Biochemist: The target is a response regulatory domain-containing protein from Pseudomonadota.

Target sequence: MSRQVLLARPHPFIVSEMKPWLEQGGYSVKRPDHVDDLASHARACAGAVISLAVSSSIAASAADVVKIVRQANPSLPILFAALRPYSQIRPEIERLLQGLGIAGAVLGADQGTGSPFLGGGKTFLYVSKDDLADAARSSAARTLLVRHFG

Starting binder: SKMERIYELLDLMEKSGNKMLIKYAKQYRKAIEEERKQGRELYIAGDIAEEIKAIAKHLAKKDPKLAEKLLKIVKEFEGAN

Backbone model:
């Protein structure tokens, strides 16, 4: 049975590109109908993808979504996704986690496949749109995804 | 100006009759207002322009005229001071 990944803060263009990529990693995807669905899905899923886009199809900030899913499942592995490369968005991810009082390491998928991951709750993976557009980068990022979500 | 181009994009999205684009435009306006309080509206405008560019490319099959208008204004944003 495929393990499930929650698309916890969807944005249409990111979701459409990420769903096939996640499925190639052996996951099925769960998309929330409402923000109220997030907690129960977080308890049942192997990990969560959270878009950092300014807009979202659900009315919740990325910080709010992180808070909700981590309250429901404190060790839930999280993958952040957005359009900008990791080097440009890293400070925003760090600020988000700092504002929530969450300690952890952030790893951009473009930074290499050789880095070990510590448990699911203490490492945050980031994937950009460009990481998914290039076949070799997409495959390397998927190796990290499988290590991260398990 | 860059900010004038952003508001032009948001106006187009709100006038489109597309419920999702209207929702996104309202979210973008709220985000701009929040960042303006700290003088960071130009920084968030760049992110918004990139997101609208991606939305427009995604729309190209279903509403090519709106997609073309949005992409034109994004280009003007990228070249403005």
């Amino acid at each position: 049975m495929s393990r499930q990944v929650l698309l916890a803060r969807p944005h249409p263009f990111i979701v459409s590109e990420m769903k096939p990529w996640l499925e190639q990693g052996g996951y099925s995807v769960k998309r929330p109908d409402h923000v109220d669905d997030l907690a129960s899905h977080a308890r049942a899923c192997a990990g969560a993808v959270i878009s950092l886009a300014v807009s979202s199809s659900i009315a919740a900030s990325a910080a709010d979504v992180v808070k909700i899913v981590r309250q429901a499942n404190p060790s839930l592995p999280i993958l952040f996704a957005a359009l900008r490369p990791y080097s440009q968005i890293r400070p925003e991810i760090e600020r988000l986690l700092q504002g929530l009082g969450i300690a952890g390491a952030v790893l951009g998928a473009d930074q290499g496949t050789g880095s070990p991951f510590l448990g699911g709750g203490k490492t945050f993976l980031y994937v950009s749109k460009d990481d998914l557009a290039d076949a070799a980068r997409s495959s390397a990022a998927r190796t990290l995804l499988v290590r991260h979500f398990g | 100006s860059k900010m004038e181009r952003i508001y032009e994009l948001l106006d187009l999205m709100e006038k489109s009759g597309n419920k999702m684009l209207i929702k996104y435009a309202k979210q973008y306006r709220k985000a701009i207002e929040e960042e303006r309080k700290q003088g960071r509206e130009l920084y968030i405008a760049g992110d918004i322009a990139e997101e609208i560019k991606a939305i427009a490319k995604h729309l190209a099959k279903k509403d090519p005229k709106l997609a073309e208008k949005l992409l034109k204004i994004v280009k003007e944003f990228e070249g403005a001071n």

Structural biologist: All structures and outcomes here are computed, with each mutation's effect inferred from a predicted interface rather than measured.

Biochemist: The first candidate is Q27->L. The binder's Q27 rests against target S55 and hydrogen-bonds to the backbone of target S56. What happens?

Structural biologist: Computed binding goes down sharply. Leucine still touches S55 but cannot make the hydrogen bond, and binder K23 and Y28 lose theirs too. This stretch of target loop probably needs polar partners.

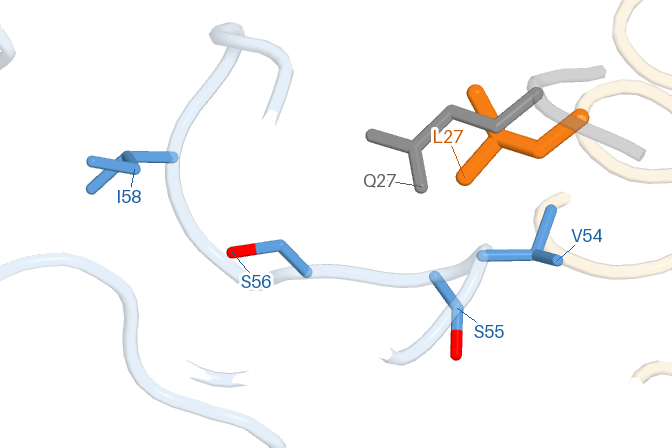
Q27->L near target S55 and S56, with the old side chain gray, the new one orange and target residues blue. The close-ups each come from a single predicted structure, whose polar contacts are dashed; the description keeps to bonds found in a majority of the models.

Biochemist: What about E51->Y? The binder's glutamate lies against target A53 and V54 and hydrogen-bonds to the backbone of V54 and S55.

Structural biologist: It is predicted to bind much worse, with no reliable placement on the target. A bulky ring presumably cannot replace a carboxylate that accepts hydrogen bonds from the loop's backbone.

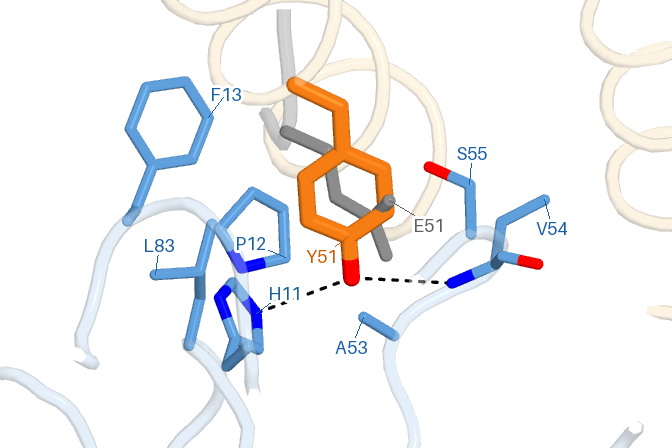
E51->Y beside target A53, V54 and S55.

Biochemist: And Q27->G, removing the side chain that meets target S55 and S56?

Structural biologist: Computed binding falls steeply, and the docking becomes uncertain. Glycine offers neither the packing nor the side-chain hydrogen bond, and may also loosen the binder's second helix.

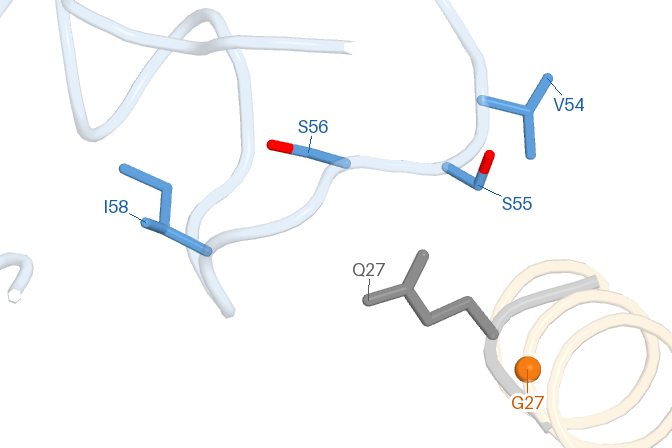
Q27->G overlaid on the earlier pose, near target S55 and S56.

Biochemist: Next come A31->G, E51->G and I55->K together. On the target, A31 grazes V54, E51 holds the loop backbone, and I55 contacts H11.

Structural biologist: This candidate is predicted to bind far worse and has no settled pose. Losing the binder's E51 hydrogen bonds is a plausible cause, but the three effects cannot be separated.

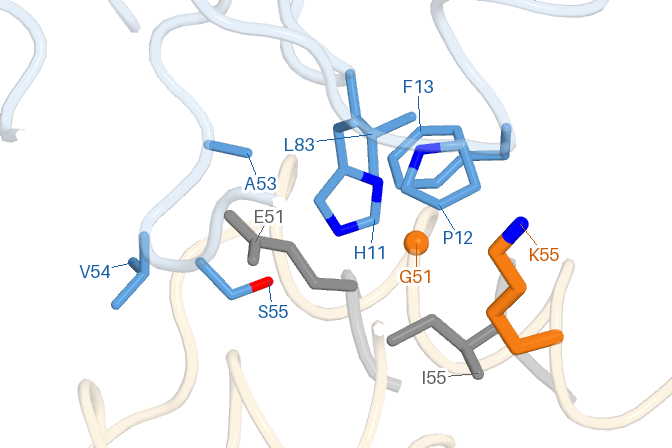
E51->G and I55->K overlaid on the earlier pose, near target H11, V54 and S55.

Biochemist: How about Y24->F, Y28->V and A31->D? Y24 covers target P12, S55 and S56. Y28 leans on target V54 and S55, hydrogen-bonding to the latter, while A31 skims V54.

Structural biologist: Computed binding drops a long way, leaving no dependable complex. Valine lacks the reach and hydroxyl of binder Y28, and aspartate would bring charge near a hydrophobic side chain. Either could contribute.

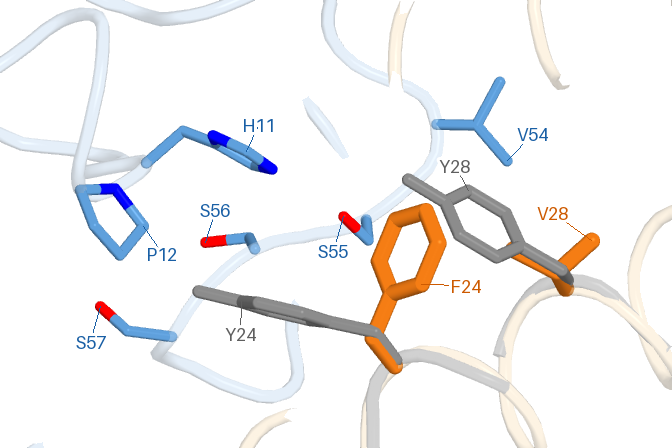
Y24->F and Y28->V overlaid on the earlier pose, near target P12, V54, S55 and S56.

Biochemist: What does Y24->G do alone, taking the ring away from target P12, S55 and S56?

Structural biologist: The binder is predicted to bind much worse and cannot be placed with confidence. The ring probably supplies a broad packing surface that glycine cannot.

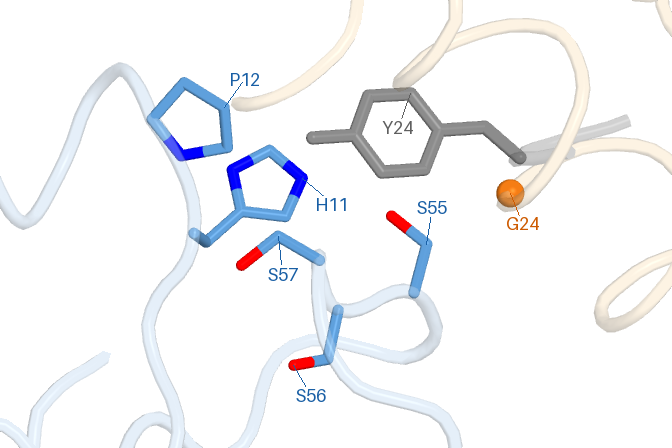
Y24->G overlaid on the earlier pose, near target P12, S55 and S56.

Biochemist: And Y24->K, putting a long side chain at that same patch?

Structural biologist: Computed binding again goes down heavily, with no clear docking. Length seems insufficient, since a flexible, charged lysine poorly imitates a flat ring against proline.

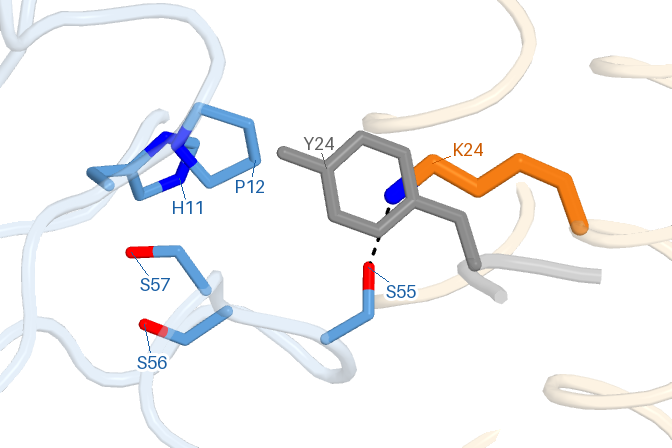
Y24->K beside target P12, S55 and S56.

Biochemist: Then there is M20->E, where the binder's methionine only brushes target S57.

Structural biologist: It is predicted to bind far worse, and its position is unresolved. That faint contact does not explain so large a loss, though a charge may be unwelcome near the target's nonpolar P12.

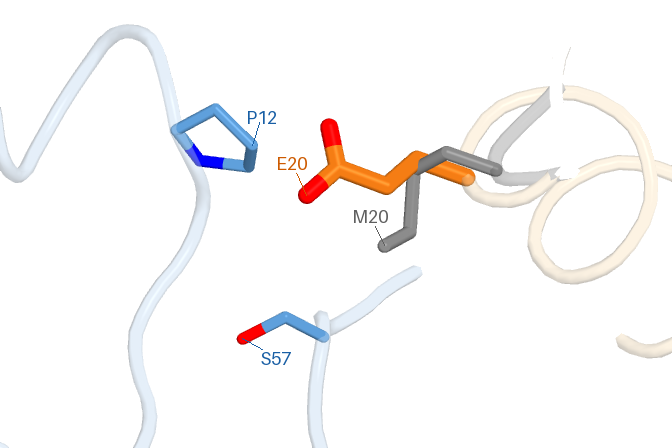
M20->E overlaid on the earlier pose, near target P12 and S57.

Biochemist: What about A54->Y? This alanine, in the binder's third helix, touches target F13 and L83.

Structural biologist: Computed binding goes up, and this becomes the running best. Tyrosine meets the same two residues, probably covering more of their hydrophobic surface than a methyl group can.

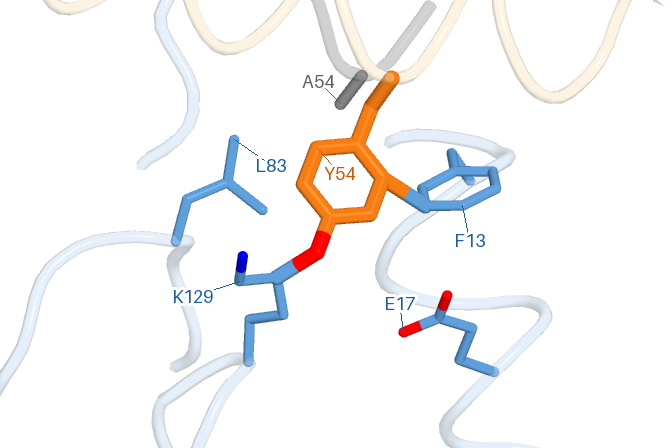
A54->Y among target F13, E17, L83 and K129.

Biochemist: On that background come Y24->F, D47->Q and K75->E. Y24 sits on target P12, S55 and S56, D47 forms a salt bridge with target R84, and K75 has no consistent target contact.

Structural biologist: The candidate is predicted to bind better, so all three join the running best. F24 keeps the tyrosine's packing, suggesting the hydroxyl is dispensable. Q47 rests on target V54, and E75 has no stable partner on the target. Elsewhere, binder E50 pairs with target R84, binder Y43 hydrogen-bonds to target E92, and binder M20 reaches target F13. These additions may explain the gain, but no single mutation can be credited.

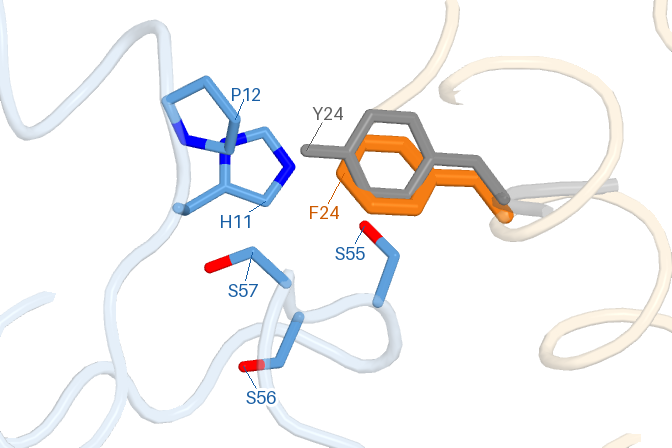
Y24->F beside target P12, S55 and S56.

Biochemist: Next are Q27->N, Y43->R and E51->L. Q27 and E51 hydrogen-bond to the target's loop backbone, and Y43 to its E92.

Structural biologist: Computed binding falls far below the running best, without a trustworthy pose. Asparagine may be too short and leucine cannot make the glutamate's bonds, though the blame cannot be apportioned.

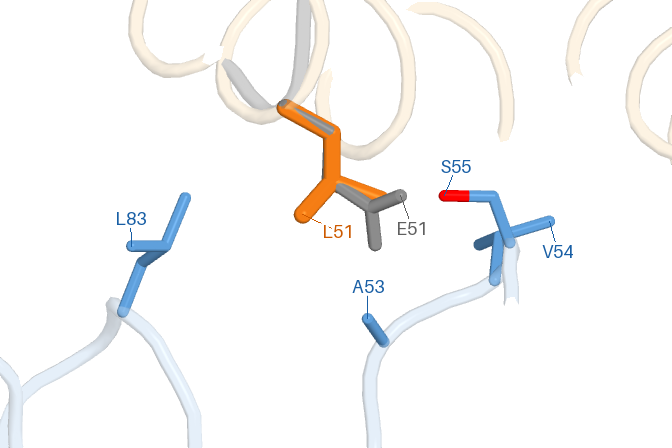
E51->L overlaid on the earlier pose, near target A53, V54 and S55.

Biochemist: What about F24->M, Q27->K and Y28->R? All three original residues press on target S55, and Q27 and Y28 also make hydrogen bonds to that loop.

Structural biologist: This one is predicted to bind much worse, and no convincing arrangement emerges. Swapping two rings and an amide for flexible chains, two of them charged, probably dismantles the surface that cradles the loop.

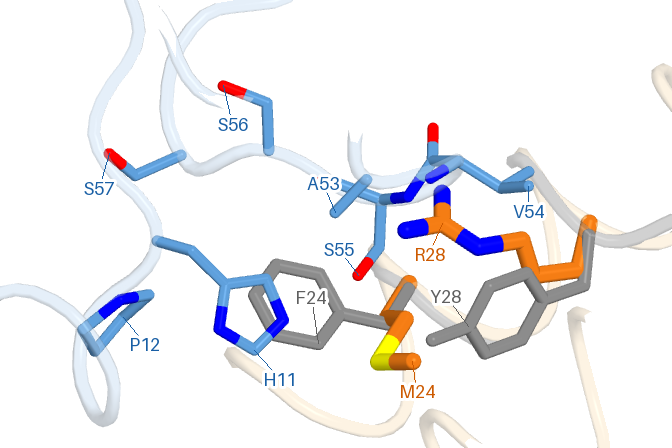
F24->M and Y28->R overlaid on the earlier pose, near target P12, V54, S55 and S56.

Biochemist: And E51->S alone? Besides its packing and backbone bonds, the glutamate now has another hydrogen bond to target S55.

Structural biologist: Computed binding goes down greatly. Serine merely grazes target L83, and the salt bridge from binder E50 to target R84 disappears. Although polar, serine is apparently too short to reach the loop.

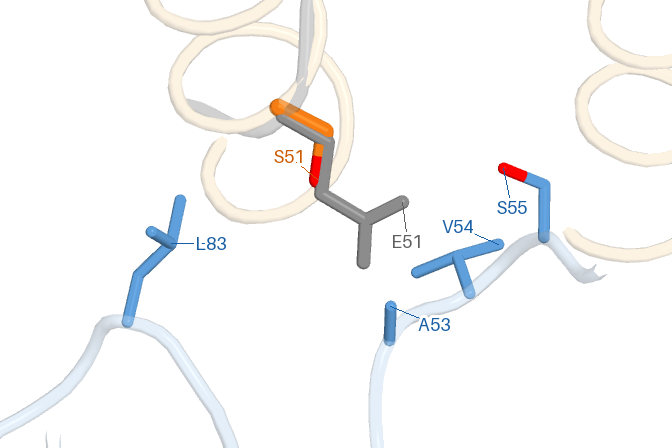
E51->S near target A53, V54, S55 and L83.

Biochemist: How do Y28->V, Y43->H and Q47->I fare? On the target, Y28 contacts V54 and S55, Y43 bonds to E92, and Q47 touches V54.

Structural biologist: Together they are predicted to bind far worse, with the docking left in doubt. Both candidates containing Y28->V lose heavily, which casts suspicion on it, but neither isolates it.

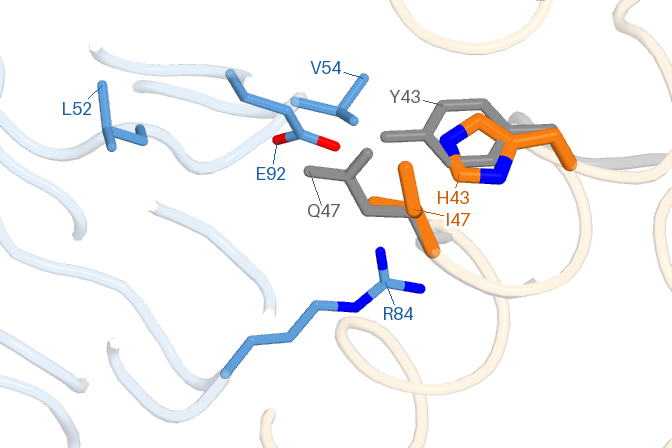
Q47->I and Y43->H overlaid on the earlier pose, near target V54, R84 and E92.

Biochemist: Then Q27->H, G46->A and H58->K. Q27 meets target S55 and S56, G46 hardly reaches target R84, and H58 lies against target F13.

Structural biologist: Computed binding declines steeply. H27 keeps the bond to S56 but not the packing on S55, and A46 has no lasting contact. K58 forms a salt bridge with target E17, yet it and binder M20 and I55 no longer cover F13. The new ion pair seemingly cannot offset the lost packing.

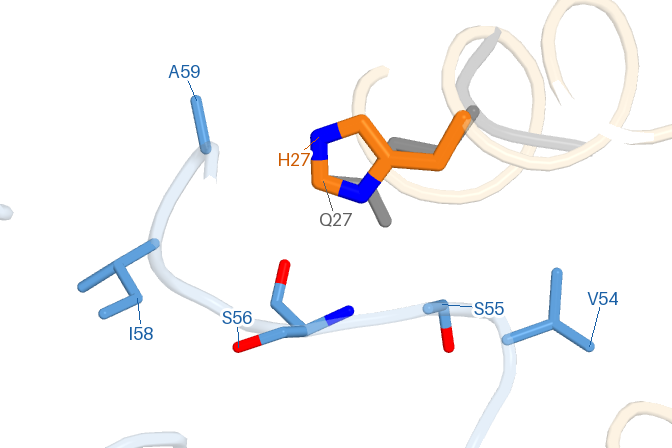
Q27->H beside target S55 and S56.

Biochemist: What does Q47->E do, given that the glutamine rests on target V54?

Structural biologist: Computed binding stays about level, and the running best keeps Q47. Glutamate packs against target R84 and forms a salt bridge with it, while binder E50 loses its own. One ion pair appears simply to replace another.

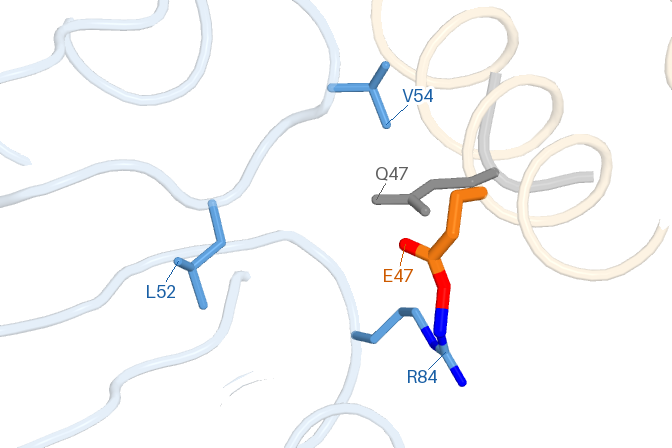
Q47->E near target V54 and R84.

Biochemist: And the same exchange at Q27->E, where the amide meets target S55 and S56?

Structural biologist: It is predicted to bind much worse. Glutamate retains the S56 backbone bond but loses the S55 packing, and binder K23 shifts its bond from target S57 to S56. A hydrogen bond alone seems insufficient, and the charge may disturb the local fit.

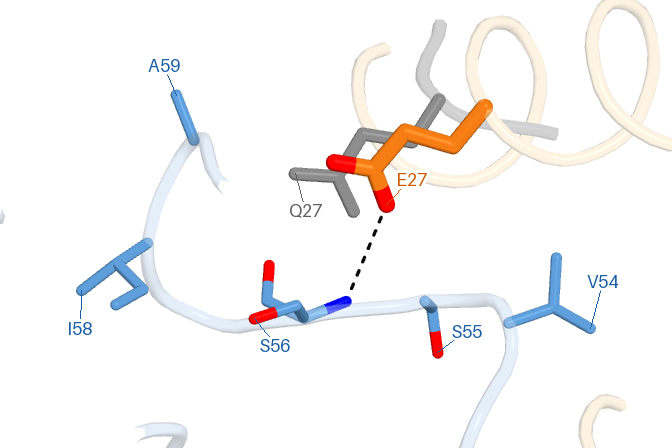
Q27->E beside target S55 and S56.

Biochemist: What about F24->E, replacing the ring over target P12, S55 and S56?

Structural biologist: Computed binding takes a large fall. Glutamate hydrogen-bonds to S55 but gives up the packing, and binder K23 and E51 each lose a hydrogen bond. As with glycine and lysine here, the missing ring is the likely reason.

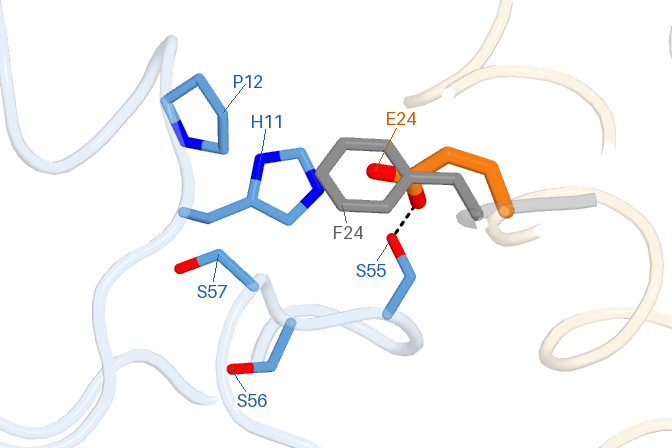
F24->E beside target P12, S55 and S56.

Biochemist: Now M20->R, A31->V and Y43->I. M20 lies on target P12 and F13, A31 skims target V54, and Y43 packs against and bonds to target E92.

Structural biologist: The candidate is predicted to bind worse. V31 packs against V54, but R20 keeps only P12, and I43 lets go of E92. Binder Q47 and E50 lose contacts too, and together these losses probably outweigh the added packing.

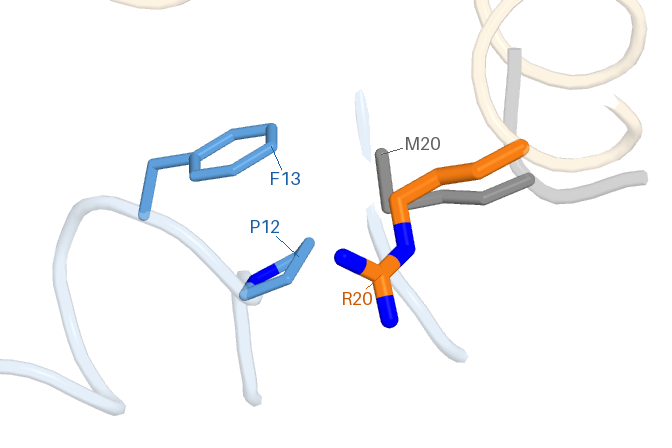
M20->R beside target P12 and F13.

Biochemist: Which design comes out best overall?

Structural biologist: The one carrying Y24->F, D47->Q, A54->Y and K75->E. It is predicted to bind far better than the start, with a confidently modelled interface.

Final binder: SKMERIYELLDLMEKSGNKMLIKFAKQYRKAIEEERKQGRELYIAGQIAEEIKYIAKHLAKKDPKLAEKLLKIVEEFEGAN

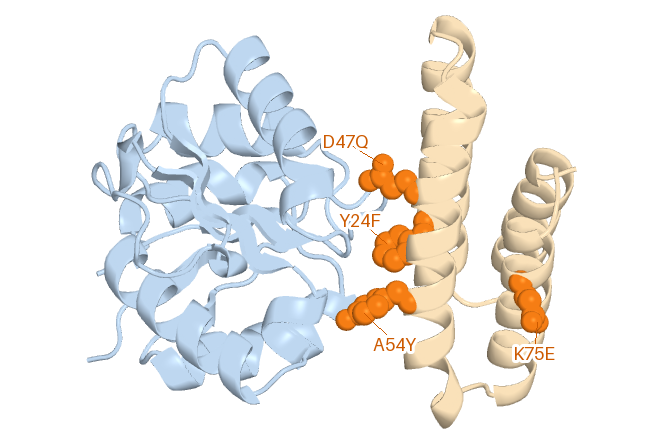
The final complex, with the target pale blue, the binder pale orange and side chains that differ from the start as orange spheres.

Biochemist: So what does this target want from a binder?

Structural biologist: The predictions favor a close grip on the target loop from A53 to S57. On the binder, that means an aromatic ring at 24, glutamine at 27 to both pack and hydrogen-bond, and glutamate at 51 to reach the loop's backbone. Binder K23, Y28 and I48 complete the grip, although none is changed alone.

They also favor covering target F13 and L83 with tyrosine at binder position 54, which in the final model additionally touches target K129 and hydrogen-bonds to target E17. Binder M20, I55 and H58 help cover F13. Nearby, binder Y43 meets target E92, and a glutamate at either 47 or 50 can pair with target R84, with no apparent preference.

The changes to avoid, by these predictions, are removing the ring at binder position 24, replacing Q27 or E51 even with other polar residues, putting charge at 20, and trading packing for an isolated polar contact.